# A nanobody against a helix-turn-helix protein from Proteus

An arginine on one of the target's helices meets a cluster of acidic side chains from the starting nanobody, the binder. The target is an HTH cro/C1-type domain-containing protein from Proteus, and the sequence shown may be just one domain of it. All structures and binding effects described here come from computation, and none has been measured.

Target sequence: MKNKKKKIDIKIGHFIRQRRLVLGLNGKDLAEKLNLSQQQISRYERGECSFSFYTLILFLKALDEDINNYIKCFDFESYLNN

Starting nanobody: QVQLAETGGGLVQPGGARTLSCAASESNIKILFMGWYRQAPGKPRELVAEITDAGDTNYGDSLKGRFTISRDNAANTVNLQMNNLAPEDTALYYCNAEIELPGGDQDYWGQGTQVTVSS

A model of the two together, with the target as the first chain:
């Protein structure tokens, strides 16, 4: 259970970072949008912090992503059924 | 100041292979992420592949297993093996790294290396 949750946090964090970089935002830019520190952004992006649903929605809004694009970028069914 | 040096770009025939390399200029730094993004003319920049210092990899959706990223932490170098190249892989490929610094982690980009797959 612990390893599955860690893997999900890593995949979510990597998606967040990938979208940030595609948008040309640095960690400070995203931190300011979310009222977080740059270090907290990095910890989320590395999967060292778990995303609450609320926190995830805030990240997606800051990155101008809808949840459907997020779902399409991850095979949650395969990951969860494992 | 950390600089990222890309090598390996150039002209390739369809179906061909190439290896891109990127090396960081400093040896006493901790690089959290290292990898590659690409941008074709008129298209947005997209993830190709990235790898963490722990070996966790992430690949762009369009690559279908044709590309493999590897990393040498001791040399602060990342390599991208590209196989079965097609004209749609033609792009400017940028090395990217996120480096741990006392004031906060920072993103760095290379100048880019052109890969052109002729039809």
């Amino acid at each position: 259970m612990k390893n599955k949750k860690k893997k999900i946090d890593i995949k979510i964090g990597h998606f967040i970072r990938q979208r940030r970089l595609v948008l040309g935002l640095n960690g400070k830019d995203l931190a300011e949008k979310l009222n977080l520190s740059q270090q907290q952004i990095s910890r989320y992006e590395r999967g060292e912090c778990s995303f609450s649903f609320y926190t995830l929605i805030l990240f997606l809004k800051a990155l101008d992503e809808d949840i459907n694009n997020y779902i399409k970028c991850f095979d949650f069914e395969s990951y969860l059924n494992n | 100041q950390v600089q990222l040096a890309e090598t390996g770009g150039g002209l390739v025939q369809p179906g061909g292979a190439r290896t891109l390399s990127c090396a960081a200029s400093e040896s006493n730094i901790k690089i959290l992420f290292m990898g590659w993004y690409r941008q074709a003319p008129g298209k947005p920049r997209e993830l190709v592949a990235e790898i963490t210092d722990a070996g966790d990899t992430n690949y762009g959706d369009s690559l279908k297993g044709r590309f493999t990223i590897s990393r040498d932490n001791a040399a602060n170098t990342v390599n991208l093996q590209m196989n079965n190249l097609a004209p749609e892989d033609t792009a400017l490929y940028y090395c990217n790294a996120e480096i741990e610094l006392p004031g906060g982690d920072q993103d760095y980009w290379g100048q880019g290396t052109q890969v052109t797959v002729s039809s």

Residues are numbered sequentially along each chain, without an antibody numbering scheme. The arginine is target Arg17, which forms salt bridges with binder Glu50, Glu98 and Asp107 and a hydrogen bond with Asn96. The two CDR3 acids, Glu98 and Asp107, also pair with target Arg20. In CDR1, binder Phe33 lies against target His14, Arg17, Glu45 and Arg46, while the framework residues Tyr37 and Trp109 rest on target Leu21.

Each variant is made from the best design so far and compared with it.

## Gln106Arg

Gln106Arg, in the binder's CDR3, leaves predicted affinity about the same. The glutamine only grazes target Gln38, and the arginine finds no steady partner, so the added charge appears to have little to act on. The starting design stays in place.

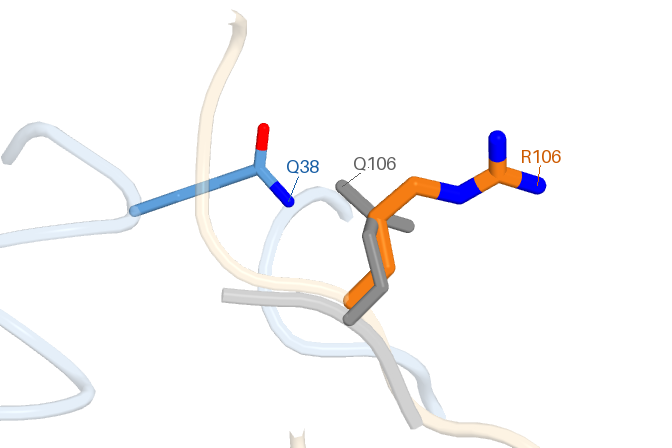
Gln106Arg is shown near target Gln38, with the old side chain in gray, the new one in orange and target residues in blue. Throughout, dashed lines are the polar contacts of just the one model drawn; the text goes by what most predictions agree on, which may be fewer bonds.

## Asp56Trp/Asn96Trp/Asp105Phe

This triple substitution is predicted to impair binding. Beforehand, binder Asp56 in CDR2 packs against target Ile10, while in CDR3 Asn96 hydrogen-bonds to target Arg17 and Asp105 to target Ser42 and, through a backbone bond, Gln38. The variant cannot be placed reliably on the target. Bulky rings may crowd sites that held small polar groups, but no single substitution can be blamed, and all are dropped.

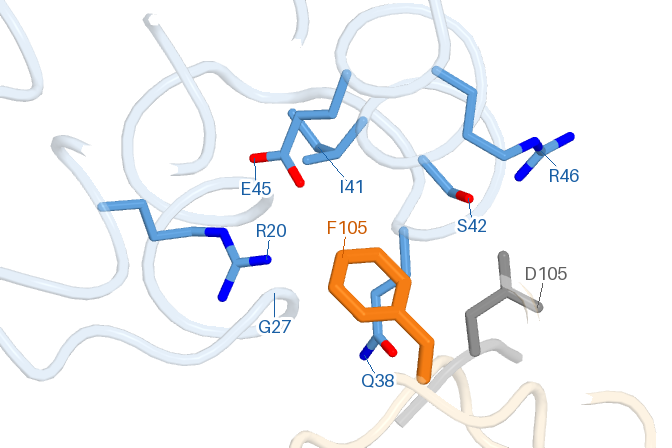
The Asp105Phe substitution is shown with target residues including Gln38, Ser42 and Arg46.

## Asp107Phe

Predicted binding is essentially unchanged by Asp107Phe in CDR3. The aspartate's salt bridges to target Arg17 and Arg20 disappear, as does the hydrogen bond from binder Glu98 to target Ser42. The ring keeps contact with target Leu21 and extends over Gly24, Leu25 and Asn26. Broader packing plausibly offsets the lost charge pairing, and the aspartate is retained.

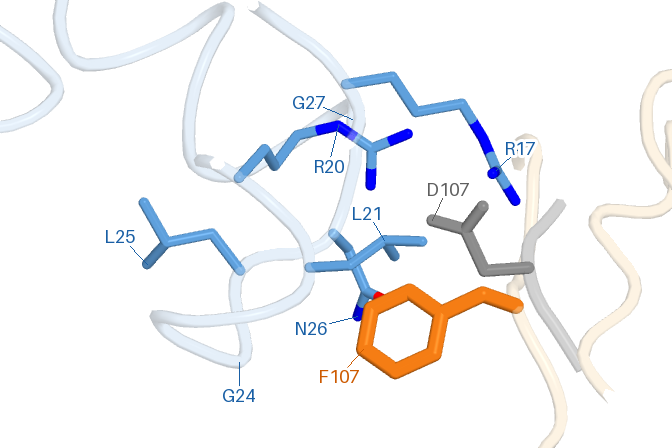
Asp107Phe is shown with target Arg17, Arg20, Leu21 and the stretch from Gly24 to Gly27.

## Asn58Thr

Asn58Thr, in CDR2, is predicted to improve binding. The asparagine packs against target His14, whereas the threonine just brushes target Gln18, so added contact does not explain the gain. A compact, beta-branched residue may suit the local backbone or leave His14 more room. This variant becomes the best design so far.

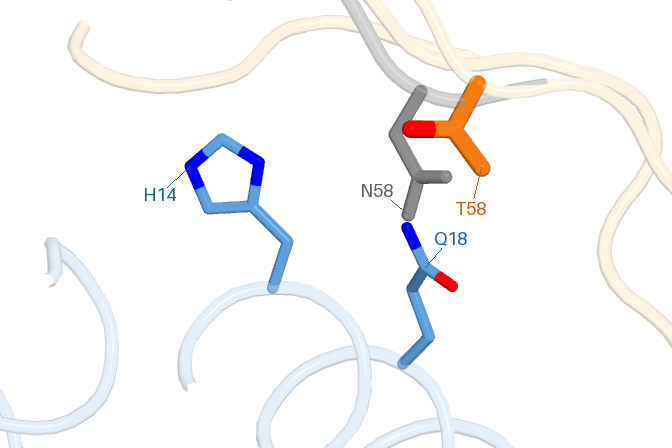
Asn58Thr is shown beside target His14 and Gln18.

## Gly104Arg

With Gly104Arg in CDR3, predicted affinity is lower. Both residues make only marginal contact with target Gln38 and Gln39, leaving the cause unclear. One possibility is that a long, positive side chain sits poorly here, near a target face already rich in arginine. Glycine stays.

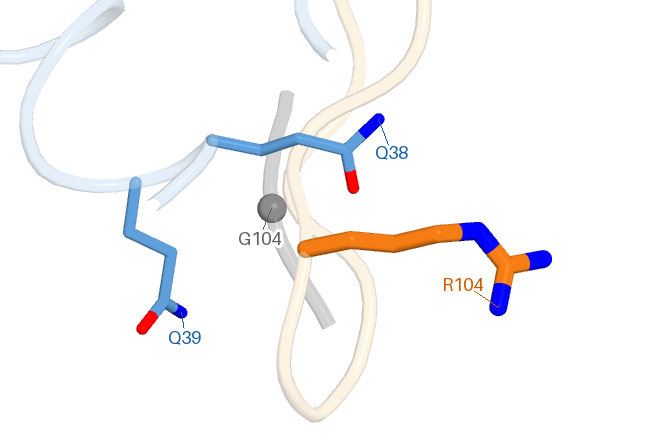
Gly104Arg is shown near target Gln38 and Gln39.

## Phe33Trp

The Phe33Trp variant is predicted to bind worse. In the best design so far, this CDR1 phenylalanine packs against target His14 and Arg17. Tryptophan keeps both and also reaches target Arg46, but touching more of the target need not mean fitting it better. The larger ring system may be awkward in this central spot, and phenylalanine is kept.

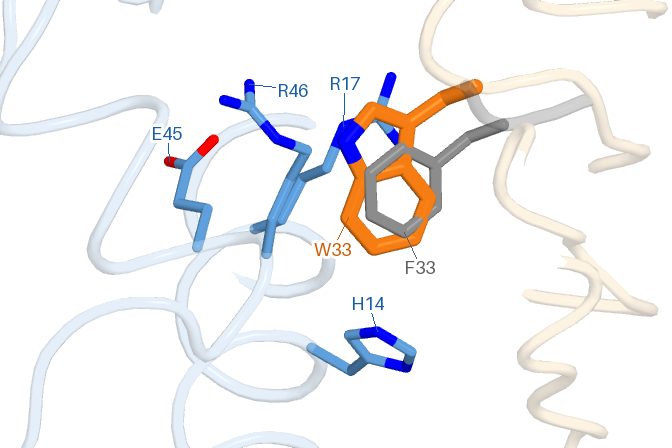
Phe33Trp is shown among target His14, Arg17, Glu45 and Arg46.

## Asp105Gln

Asp105Gln makes little difference to predicted affinity. In the current model, this CDR3 aspartate hydrogen-bonds to target Ser42 and forms a salt bridge with target Arg46. Glutamine gives up those interactions, keeps the backbone hydrogen bond with target Gln38 and the packing on Ser42, and adds packing on Gln39. The charge therefore seems dispensable, though the substitution is not adopted.

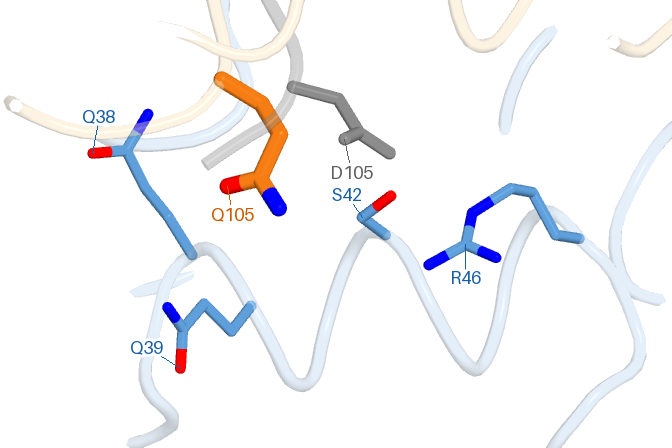
Asp105Gln is shown with target Gln38, Gln39, Ser42 and Arg46.

## Leu32Phe/Phe33Ser/Glu98Arg

Predicted affinity is far lower for Leu32Phe/Phe33Ser/Glu98Arg. Before the change, binder Leu32 packs on target Arg46, Phe33 covers target His14 and Arg17, and Glu98 pairs with target Arg17 and Arg20. Afterwards, no dependable bound arrangement emerges. Serine removes a central ring, and arginine brings positive charge toward those same target arginines. Either could be costly, but their effects cannot be separated from each other or from Leu32Phe. The variant is discarded.

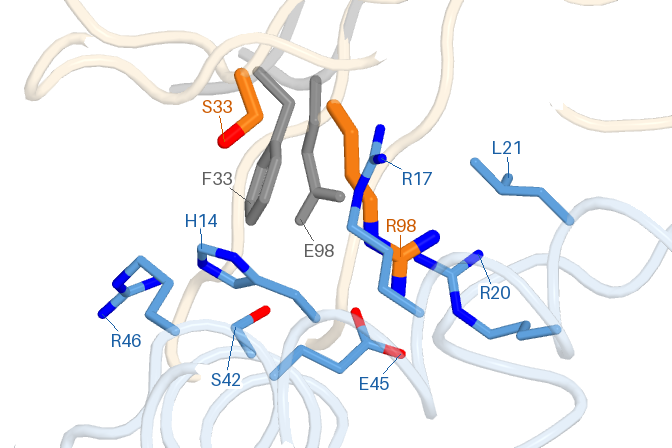
Phe33Ser and Glu98Arg are shown near target His14, Arg17, Arg20 and Glu45, with the variant laid onto the earlier design's pose.

## Glu50Tyr

Glu50Tyr, in CDR2, is predicted to bind about as well as the best design so far. Tyrosine preserves the packing on target Gln18 but loses the glutamate's hydrogen bond to it and the salt bridge with target Arg17. Binder Asp105 also loses its hydrogen bond to target Ser42. Since Arg17 has other acidic partners, this one may be expendable. Glu50 remains.

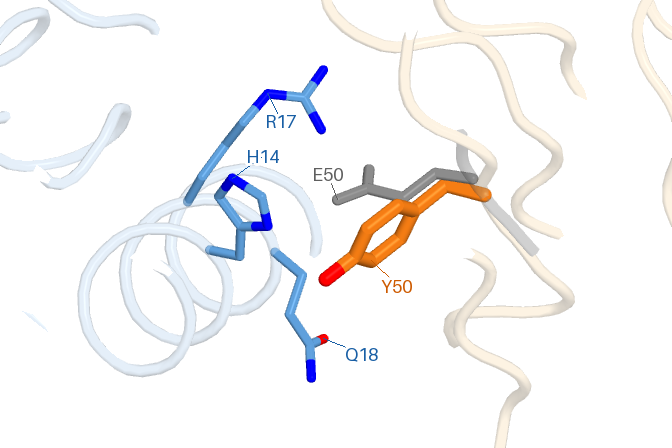
Glu50Tyr is shown with target His14, Arg17 and Gln18.

## Thr58Gln

Thr58Gln is predicted to impair binding. Where the CDR2 threonine lightly touches target Gln18, glutamine packs against target His14, and the salt bridge from binder Asp105 to target Arg46 is lost. Both asparagine and glutamine thus lean on His14 and fare worse than threonine, which suggests that an amide side chain fits poorly here. Threonine stays.

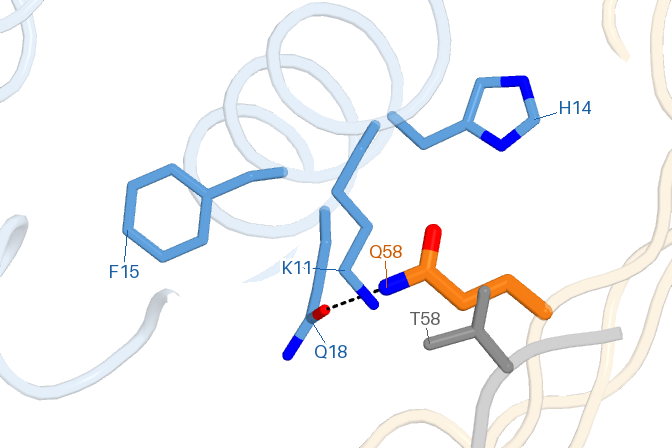
Thr58Gln is shown with target Lys11, His14, Phe15 and Gln18.

## Gly104Gln

Gly104Gln has no appreciable effect on predicted binding, although the CDR3 contacts rearrange. Position 104 goes from skimming target Gln38 and Gln39 to a backbone hydrogen bond with Gln38. Binder Gln106 gains contacts with both glutamines and Asp107 reaches target Asn26, while Asp105 lets go of Gln38 and Ser42.

These gains and losses appear to cancel, and glycine is retained. Because glutamine is tolerated, the earlier arginine result probably reflects that side chain's charge or size more than a need for glycine.

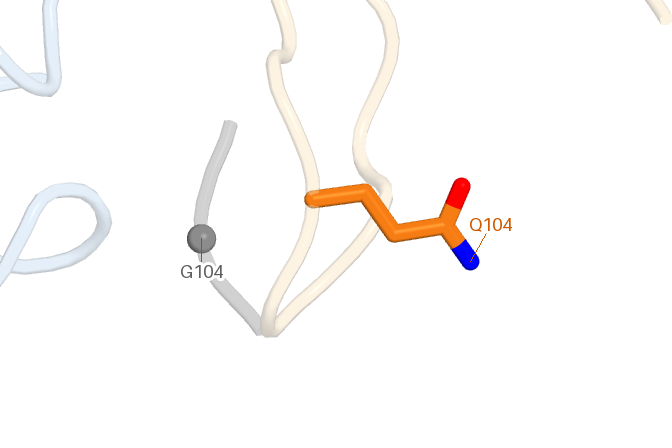
Gly104Gln is shown with the old binder laid onto the new pose and no target residue close enough to be drawn.

## Asp56Tyr

Predicted affinity is higher with Asp56Tyr in CDR2. The aspartate by now makes only glancing contact with target His14, whereas tyrosine packs against both His14 and Ile10. An aromatic ring plausibly covers this partly nonpolar patch better than a short, charged group. Although binder Asp105 loses its hydrogen bond to target Ser42, this becomes the best design so far.

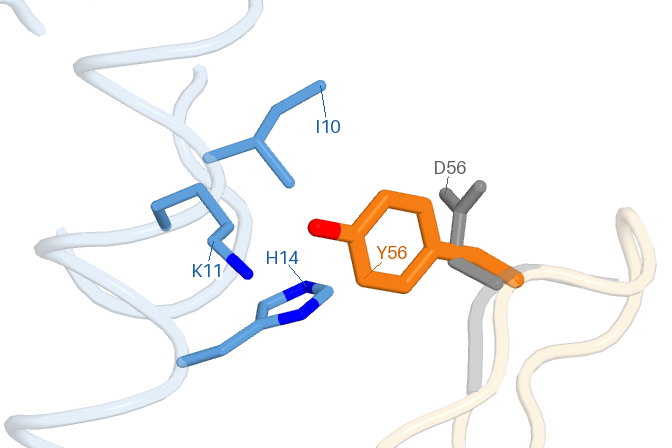
Asp56Tyr is shown with target Ile10, Lys11 and His14.

## Thr52Ser

The Thr52Ser variant is predicted to bind far worse, despite losing only a methyl group from CDR2. Either residue scarcely contacts target His14, but the surrounding interface shifts. Binder Glu50 loses its hold on target Gln18, and Tyr37 leaves target Val22. New contacts join binder Phe33 to target Arg46, Tyr56 to Lys6 and Thr58 to His14.

Threonine may help shape the loop or support its neighbours, although the contacts alone do not account for so large a drop. It is kept.

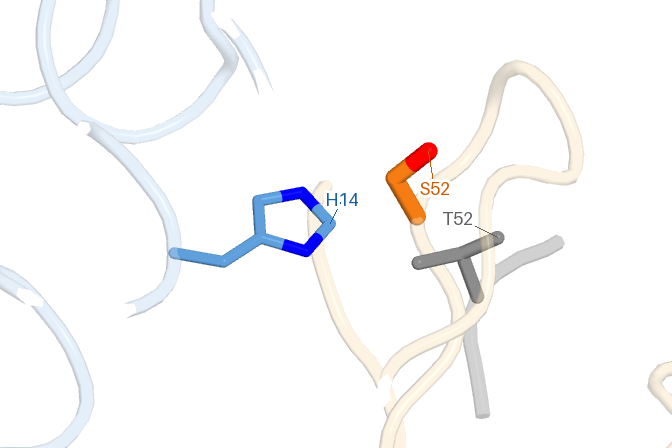
Thr52Ser is shown beside target His14.

## Leu32Tyr/Glu98Asn/Gln106Arg

Together, these substitutions are predicted to improve binding. In CDR1, Leu32 hardly reaches target Arg46, but Tyr32 packs on both His14 and Arg46 and hydrogen-bonds to His14 and the Arg46 backbone. In CDR3, Asn98 gives up the glutamate's salt bridges to target Arg17 and Arg20 and barely meets Arg17, but it also removes a negative charge close to target Glu45. Position 106 has no steady contact before or after.

Elsewhere, binder Phe33 and Glu100 gain packing on Arg46, and Glu100 forms a salt bridge with it. Tyrosine's bridging and relief of charge repulsion are both plausible contributors, but neither is isolated. Gln106Arg was neutral alone in the starting design. All three are carried forward.

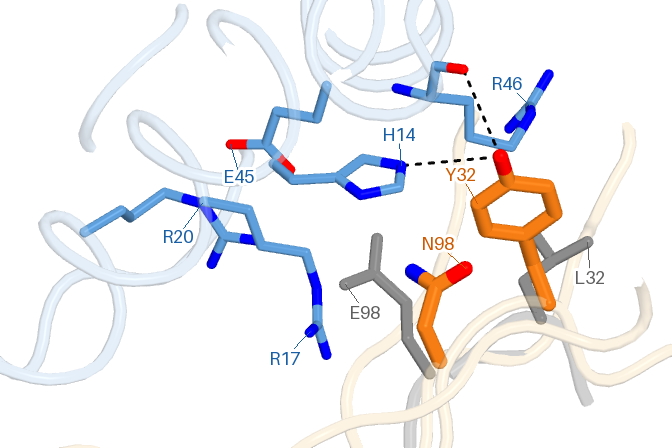
Glu98Asn and Leu32Tyr are shown with target His14, Arg17, Arg20, Glu45 and Arg46.

## Pro102Ser

Pro102Ser leaves predicted affinity much as it was. Both residues sit at the fringe of the interface, just grazing target Gln39. The rigidity of proline seems to matter little at this point in CDR3, and the substitution is not kept.

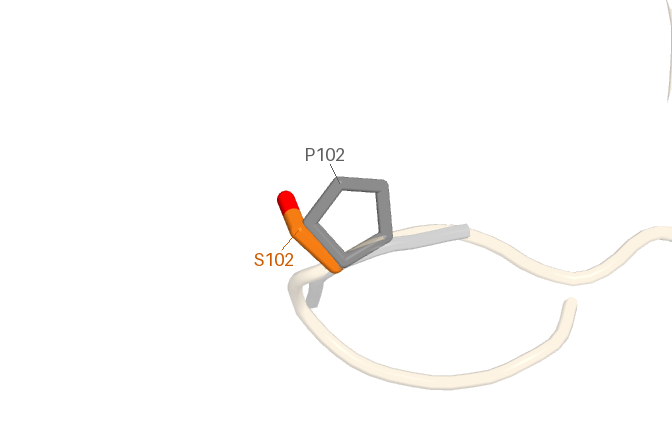
Pro102Ser is shown with no target residue near enough to be drawn.

## Glu100Lys

Reversing this CDR3 charge with Glu100Lys is predicted to leave binding roughly unchanged. Lysine still packs on target Arg46, but a like-charge encounter replaces the salt bridge, and binder Tyr32 loses its hydrogen bond to target His14. The contacts do not explain why this costs so little, though a flexible lysine may keep its charge in solvent. Glu100 stays.

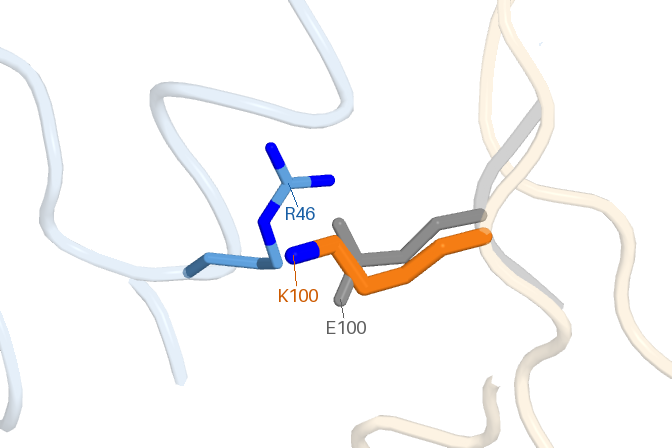
Glu100Lys is shown beside target Arg46.

## What the target asks of a binder

The best design overall carries Leu32Tyr/Asp56Tyr/Asn58Thr/Glu98Asn/Gln106Arg. It is predicted to bind far better than the starting nanobody, with moderate confidence in the modelled interface.

Final nanobody: QVQLAETGGGLVQPGGARTLSCAASESNIKIYFMGWYRQAPGKPRELVAEITDAGYTTYGDSLKGRFTISRDNAANTVNLQMNNLAPEDTALYYCNANIELPGGDRDYWGQGTQVTVSS

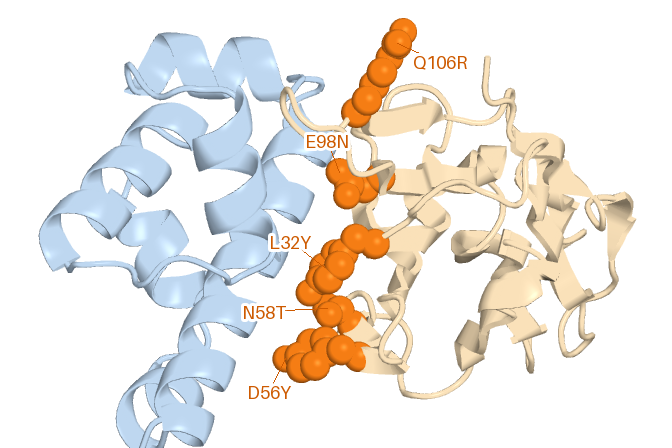
The whole final complex is shown with the target in pale blue, the binder in pale orange and the side chains that differ from the start as orange spheres.

The predictions favor aromatic cover over target Ile10, His14 and Arg46. Binder Tyr56 rests on Ile10, Phe33 lies centrally across His14, Arg17, Glu45 and Arg46, and Tyr32, introduced as part of a group, links His14 to Arg46. Framework Tyr37 and Trp109 on target Leu21, and Leu47 on Gln18, complete the packing, though these positions were never varied.

Target Arg17 and Arg20 keep acidic partners, with binder Asp107 meeting both and Glu50 meeting Arg17, supported by Asn96. Binder Glu100 and Asp105 pair with Arg46. Each of these acids can be replaced singly with little predicted change, so no one salt bridge appears essential. The modelled preferences are sharper in CDR2, with threonine favored at both 52 and 58.

The predictions argue against serine at binder position 52, asparagine or glutamine at 58, tryptophan at 33 and arginine at 104. They also disfavor large rings introduced together at 56, 96 and 105, and the combination that strips the ring from 33 while placing arginine at 98 and phenylalanine at 32.